# Substitutions in a minibinder against a bacterial DNA-(apurinic or apyrimidinic site) lyase

Target sequence: MSPAASHRLRLRVPEPFELDVVLRGHGWVALAPHVYDRERIRWSTTVDLSAVGARGPVVDLDLRQRDGAVLEAQVRARAPLDRTMLARVREALVTSLALDFELEPFWARCADTPRLAWVQQRGAGRLLRSPTLFEDLLKLLMTTNCSWANTESMVTRTTSALGRRGPSGRHAFPSARACARQDEAFWRDVARVGYRASHCRALAQGFASGQLSRADFDDPSLATDEVRRRLLALPGFGPYAAGQALRLLGRFDDLALDSWVRSRAAELHGLVSGDASGSDRAIAACYAEFDEYAGLALWMDVTRAWHTPGSGED

Starting minibinder: MSFDELEDLAKKMSDDPEFMEKFKELMKKAGGDWKAMKKLARDLAKELGHDLTDEEVEKLMFMLYMFNFQ

A model of the two together, with the target as the first chain:
Amino acid sequence: MSPAASHRLRLRVPEPFELDVVLRGHGWVALAPHVYDRERIRWSTTVDLSAVGARGPVVDLDLRQRDGAVLEAQVRARAPLDRTMLARVREALVTSLALDFELEPFWARCADTPRLAWVQQRGAGRLLRSPTLFEDLLKLLMTTNCSWANTESMVTRTTSALGRRGPSGRHAFPSARACARQDEAFWRDVARVGYRASHCRALAQGFASGQLSRADFDDPSLATDEVRRRLLALPGFGPYAAGQALRLLGRFDDLALDSWVRSRAAELHGLVSGDASGSDRAIAACYAEFDEYAGLALWMDVTRAWHTPGSGED
Amino acid sequence: MSFDELEDLAKKMSDDPEFMEKFKELMKKAGGDWKAMKKLARDLAKELGHDLTDEEVEKLMFMLYMFNFQ
């Protein structure tokens, strides 16, 4: 077999930037098709470029950070990629690494807040996403009401069954179109997503038909409450999944509270509350100065320990 | 502990149904009970042979979240 065609892409990113902080911003990096070597800070993944645009090949990506604000991706494909396909790879990486987030106003506010100064110092606040909104939303459905191990298994089974293979043999996450060709029995019996079977099917059909699109959720003219309403209208999306989706969409005026976040935030700020409504208002007040970034400030604050260098490891 | 060792510990603790039930109960109280949640996690880790630093327990708490509550 001929070796795969190889291209090297460089992406300049706003400084400061740490790839590890982005990839570990939440749990996506543990899911297929990603492979993350945290010790070497090397991220491998597989992207079906036909899902990012019209027809296109499947590519394997191996990404690392060079000195300073340059990311270097080795791009492998079965045939040489033209300029249009390389632009799609760049677009997929920009979306996945949240390089489209405008965080300089957020960092300026963090710099003035001692507990959050680390956020500015490390350029934190970019969260790993998927190349398409469909992939993010389908993965979110698979996170509901189950262990993370079950989520990993559902994502792996779906990806292995429907995903096109890159040159490495690794499967890309399947396109909405590939998923939409499947009936409910596929979701129940092959992907084994349990009660989510009809929800997964409906989501795939909505995106494949064009009844749903990224623009329905990420149009900057939409108020966050309207985006939340649209997310809550998706089958299988409750307040938790909608909040997670809002965070991935960059809607940081939503706090995306859940029980764990509430518990951590209450401890951090010494909050004592007898009712949930008062507790949520008290948490919101702690981040009010961050305005449209309040939810991101909260998330960085409650996850700081996760990003702190380990005992003698770094 | 290394990151991988802490991650393996979190996975093992996540498979303990008695621990997970108590952990979820403490988490769901109004405003949560972070101090009690930390103590519960630290105690189980110690039972499993690991005397964690405060920083390690804080990382463990996030790993438990990531593996069970996303």

All structures and outcomes described here came from computation, and none was measured by experiment.

## W34E/E58Q/M63W

The first candidate, W34E/E58Q/M63W, ranked far worse than the starting design. In the original binder, W34 on helix 3 lay against target W260, S263, R264 and E267. On helix 4, E58 formed a salt bridge with target R264, and M63 touched target W306.

The candidate could not be placed reliably on the target, so its new contacts were unknown. Replacing a broad aromatic ring with an acid near target E267, neutralizing a salt bridge partner and enlarging position 63 were all plausible costs, but their effects could not be separated.

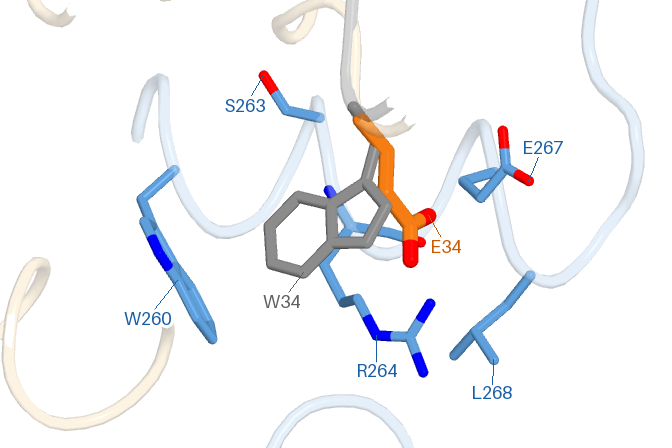
W34E overlaid on the earlier design's pose near target W260, S263, R264 and E267, with the old side chain gray, the new one orange and target residues blue. Each close-up shows one of several predicted models, with close polar atoms joined by dashes; the text goes by what most predictions agree on, which may be fewer bonds.

## Y65I

Y65I alone was predicted to be severely damaging. Binder Y65, on helix 4, had hydrogen-bonded to target D258 and packed against D258, W260 and W299. With isoleucine, no dependable binding arrangement emerged.

Isoleucine is hydrophobic, but it is shorter than tyrosine and has neither a ring nor a hydroxyl. The site therefore probably needed aromatic packing, the hydrogen bond, or both. The starting design remained the current lead.

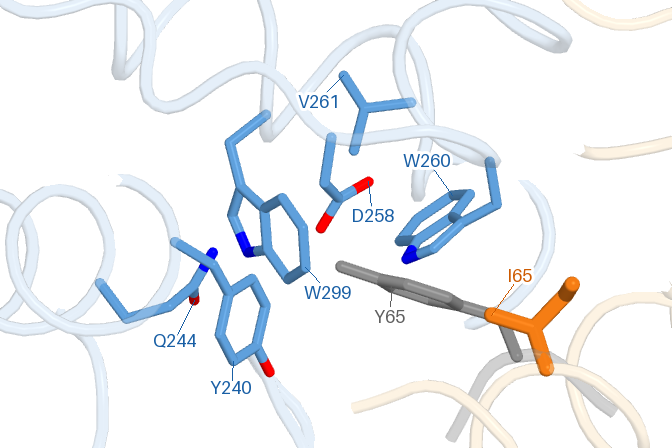
Y65I shown with target Y240, Q244, D258, W260, V261 and W299.

## F3H

With F3H, predicted binding was essentially unchanged. Binder F3, on helix 1, had rested against target R38 and W306. Histidine kept both contacts and added a hydrogen bond to R38, while binder D4 no longer sat close to the similarly charged target E39. The position evidently accepted a smaller, more polar ring, but the hydrogen bond brought no clear benefit and the substitution was not kept.

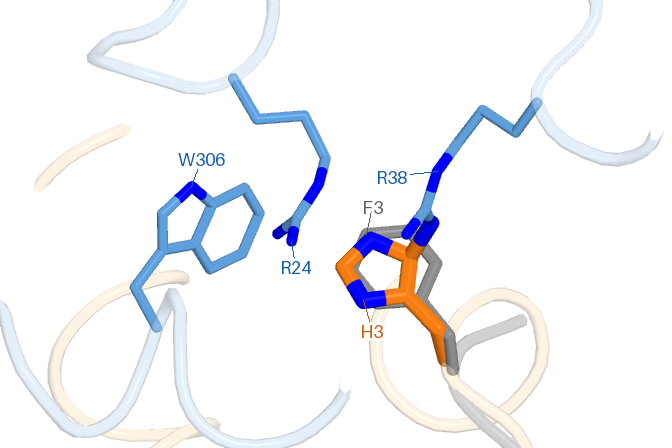
F3H beside target R24, R38 and W306.

## D4G/E55G/F69Y

D4G/E55G/F69Y was predicted to be tolerated, ranking about level with the current lead. Glycine at binder position 4 removed an acid near target E39, and glycine at 55 gave up only faint contacts with target T308, P309 and S311. In the binder's C-terminal tail, F69 had just grazed target Y240. Tyrosine there packed against target T143, W148 and Y240 and hydrogen-bonded to the backbone of G27.

Elsewhere, binder K59 gained a hydrogen bond to the backbone of target G310, and binder M37 lost contact with target S263. The flexibility of two new glycines may have offset the gains, although the contacts did not settle this. None of the three was carried forward.

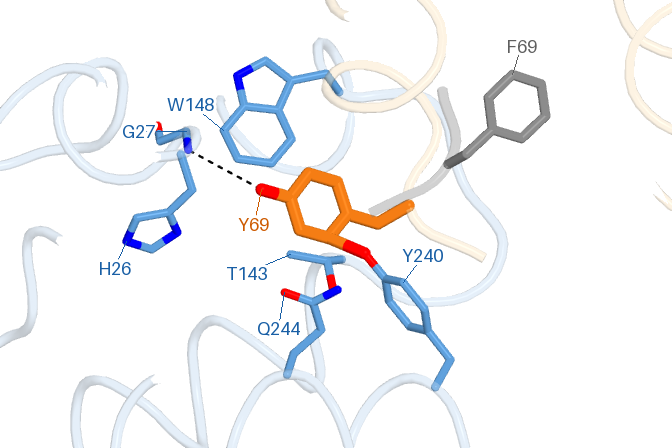
F69Y among target H26, G27, T143, W148, Y240 and Q244.

## F3E

Computed binding went up with F3E. The binder exchanged phenylalanine's packing on target R38 and W306 for salt bridges from glutamate to target R24 and R38. Binder E7 also gained a salt bridge with R38, and the like-charge approach of binder D4 to target E39 disappeared.

Histidine had also relieved that approach without improving the ranking, so charge pairing with the two arginines was the likelier source of the gain. This candidate became the current lead.

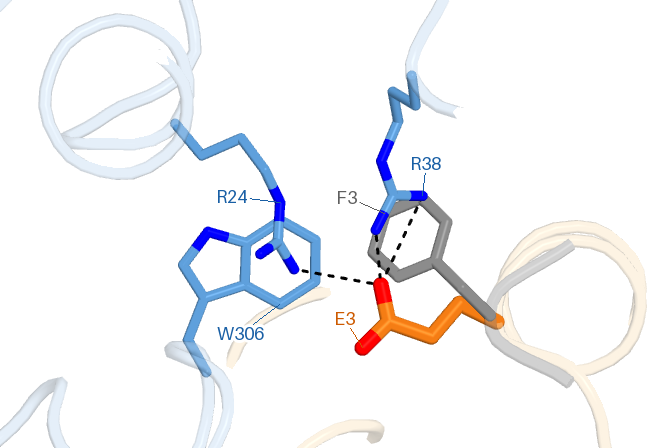
F3E with target R24, R38 and W306.

## M27S/E58A/F69Y

Predicted binding was sharply reduced by M27S/E58A/F69Y. In the current lead, M27 on helix 2 covered target S259 and W260, E58 paired with target R264, and F69 made only glancing contacts. The candidate had no trustworthy modelled position on the target.

F69Y had already appeared in a tolerated combination, so suspicion fell on the other two substitutions. Serine offers little of methionine's hydrophobic surface, and alanine cannot form a salt bridge, but neither was tested alone.

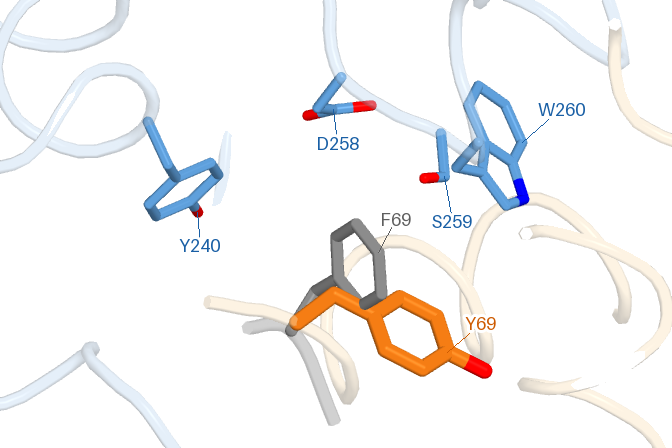
F69Y superimposed on the earlier design's pose, with target Y240, D258, S259 and W260.

## E55L/M61L/F69Q

E55L/M61L/F69Q ranked better than the current lead. Binder E55, on helix 4, had only brushed target P309, whereas leucine packed against target A305, T308, S311 and G312. Binder L61 retained methionine's backbone hydrogen bond to target W260. In the tail, Q69 replaced phenylalanine's faint contacts with packing on target Y240 and a backbone-to-backbone hydrogen bond with target N145.

Binder T53 and E56 also picked up contacts with target S311, although binder E7 now lay near the similarly charged target E152. Closer engagement at both ends of helix 4 could explain the gain, with no single substitution shown to be responsible. All three entered the current lead.

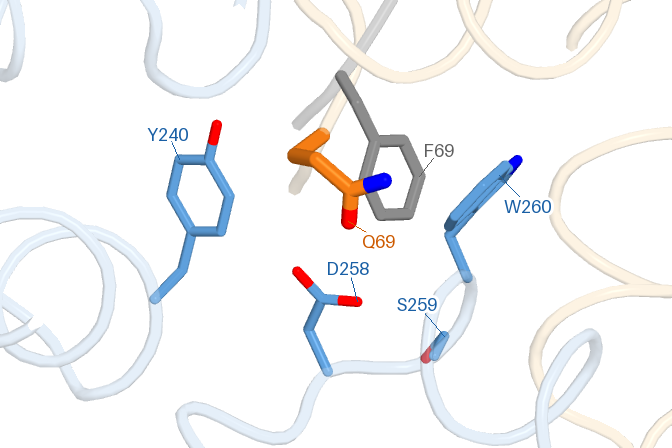
F69Q alongside target Y240, D258, S259 and W260.

## A30F/E58K/F62D

Computed binding went down steeply with A30F/E58K/F62D. Binder A30, in the loop after helix 2, had scarcely reached target S273. Binder E58 had paired with target R264 and touched A305, while F62 on helix 4 sat among target W260, W299, T303 and W306.

The prediction gave no credible complex. On the earlier geometry, lysine would have faced a positive arginine, and aspartate would have brought a charge among three tryptophans. Either could account for the loss, leaving the effect of A30F unknown.

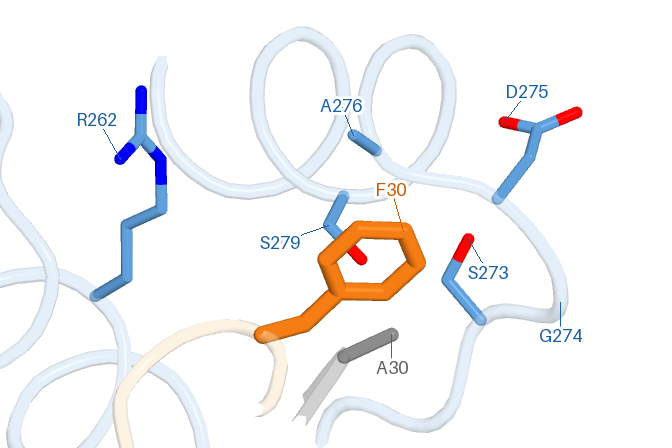
A30F laid onto the earlier design's pose near target R262, S273, A276 and S279.

## M27L/A30H/A36G

M27L/A30H/A36G left predicted binding about where it was. Binder L27 preserved the packing on target S259 and W260, consistent with leucine standing in for methionine. Binder H30 reached further than alanine, touching target A276 and hydrogen-bonding to S279, while its backbone bonded to target S273. Position 36, in helix 3, had no persistent target contact before or after.

Glycine's poor helix propensity might have cancelled a benefit from histidine, or the new contacts might have been worth little. The current lead was retained.

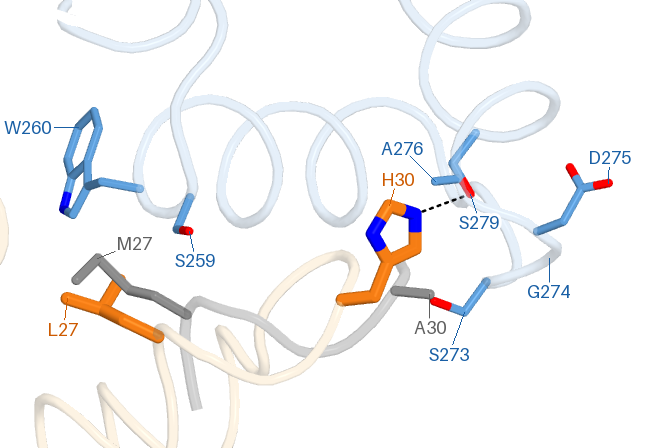
A30H and M27L with target S259, W260, S273, A276 and S279.

## E7D/M63I/Q70R

E7D/M63I/Q70R was predicted to be damaging. Shortening binder E7 to aspartate moved its charge away from target E152 but also lost its packing on target W148. Binder I63 still touched target W306, and the terminal R70, like glutamine before it, hardly engaged target N145 and Y240.

Further losses included the backbone hydrogen bonds from binder L61 to target W260 and from binder Q69 to target N145, along with a contact between binder K35 and target E267. This suggested a loosening across the interface that could not be traced to one substitution. The candidate was dropped.

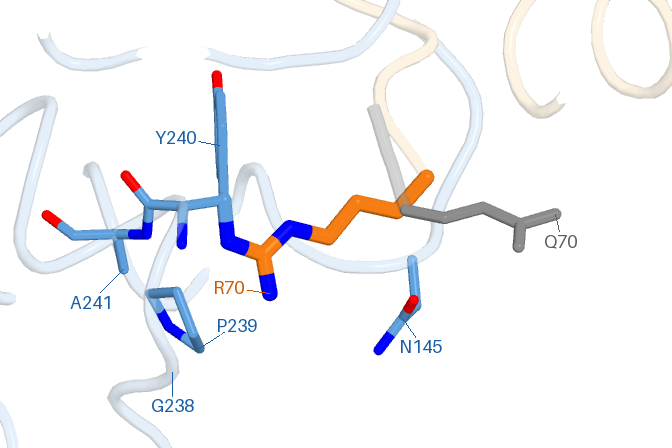
Q70R near target N145, G238, P239, Y240 and A241.

## G31L

G31L ranked about the same as the current lead. Binder G31, in the loop between helices 2 and 3, had made slight contact with target S263, A266 and S279. Leucine extended onto target A266, L271, V272, S273 and S279. This partly hydrophobic patch suited its chemistry, and the contacts did not explain the lack of gain. The substitution was not adopted at this step.

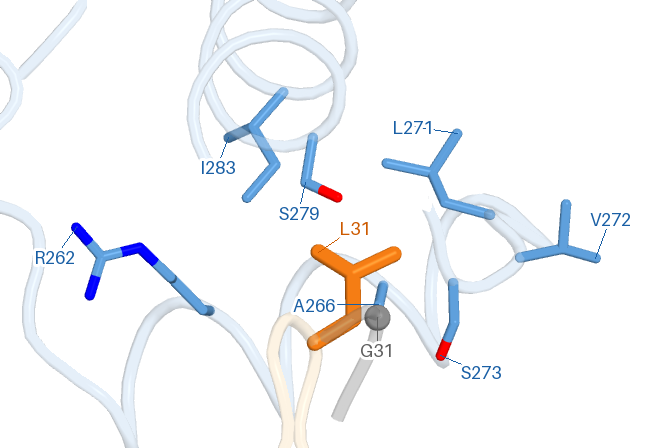
G31L against target R262, A266, L271, V272, S273, S279 and I283.

## D33K/E58F/M63S

D33K/E58F/M63S ranked far worse. Binder D33, in the same loop, had been only marginally in touch with target S263, whereas E58 had engaged target R264 and A305, and M63 had packed on target W306. No convincing docked structure was obtained.

Phenylalanine could not keep the salt bridge, and serine offered a tryptophan little surface. As in the earlier candidates that replaced E58, a large loss followed, though the accompanying substitutions again prevented a firm assignment.

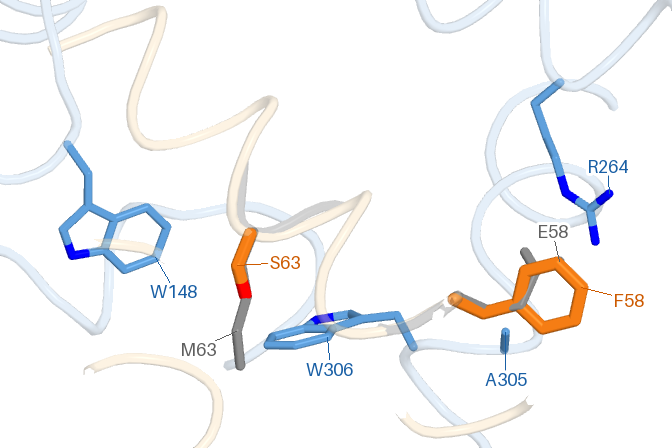
E58F and M63S overlaid on the earlier design's pose, with target W148, R264, A305 and W306.

## F23Y/A30H/G31L

Predicted binding was improved by F23Y/A30H/G31L. Binder F23, on helix 2, had no lasting target contact, and tyrosine only just reached target W260. The loop changed more. In place of the faint contacts of alanine and glycine, binder H30 hydrogen-bonded to target R262, D280 and the backbone of A276, and packed on R262 and A276. Binder L31 lay against target R262, A266, L271, V272 and S279.

Neither loop substitution had brought a gain in its earlier setting, and histidine now had different hydrogen-bond partners. Leucine may have helped position it, although a contribution from F23Y could not be excluded. The three were carried into the current lead together.

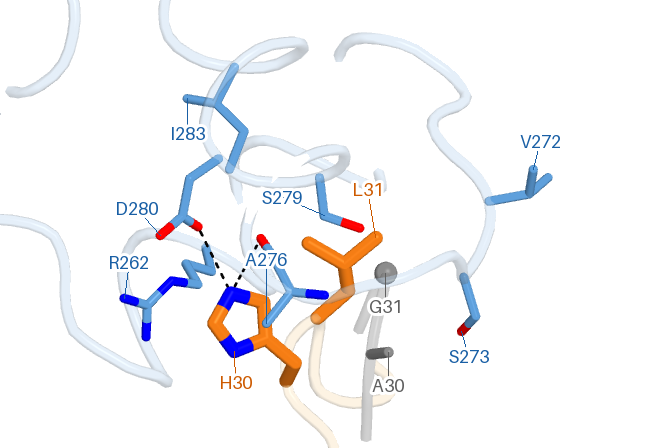
G31L and A30H with target R262, V272, S273, A276, S279, D280 and I283.

## N68S

N68S was predicted to be tolerated, with no clear change in rank. Binder N68, just beyond helix 4, had packed on target S147 and hydrogen-bonded to the backbone of W148. The shorter serine lost both contacts and merely skimmed target C146. Those interactions apparently contributed little on balance, and the current lead kept its asparagine.

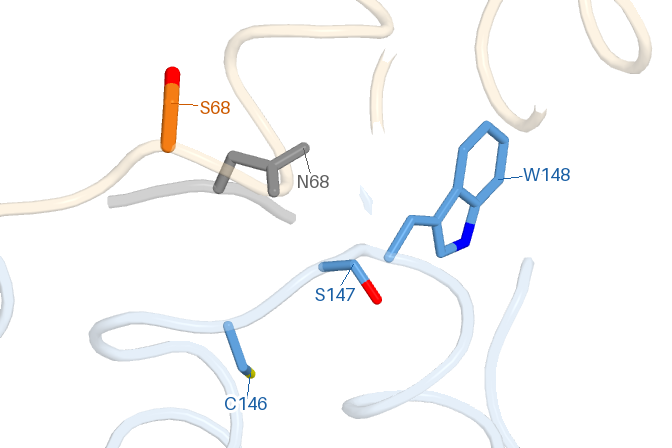
N68S next to target C146, S147 and W148.

## The final design

The best design carried F3E/F23Y/A30H/G31L/E55L/M61L/F69Q. It ranked far better than the start, and its interface was predicted with confidence.

Final sequence: MSEDELEDLAKKMSDDPEFMEKYKELMKKHLGDWKAMKKLARDLAKELGHDLTDLEVEKLLFMLYMFNQQ

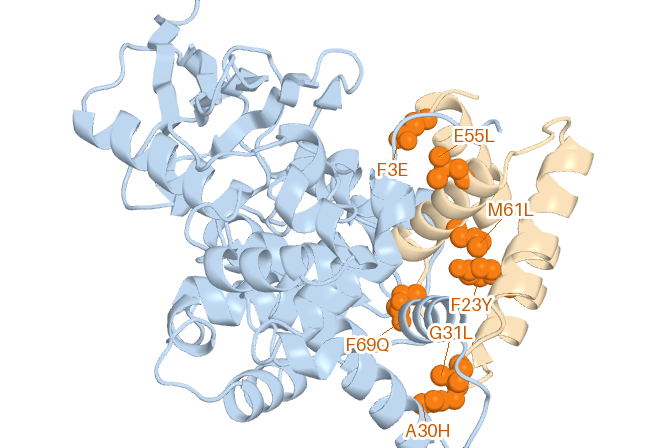
The whole final complex, with the target pale blue, the binder pale orange and side chains differing from the start as orange spheres.

## What the predictions favored for this target

The modelled interface centered on target W260, W299 and W306, which were met by aromatic binder residues W34, F62 and Y65 and hydrophobic M27 and M63. The evidence was most direct for Y65, whose ring and hydroxyl addressed the tryptophans and target D258. In the tail, binder F67 packed on target W148.

Around this core, the predictions favored acids facing arginines: binder E3 for target R24 and R38, and probably binder E58 for target R264. Within combinations, they also favored leucine at binder position 55, glutamine at 69, and a hydrogen-bonding histidine at 30 paired with a hydrophobic leucine at 31.

They argued against isoleucine at binder position 65 and, less directly, against removing the acid at 58, putting charges at 34 or 62, or using small polar residues at 27 or 63. Extra contacts alone did not reliably improve predicted binding.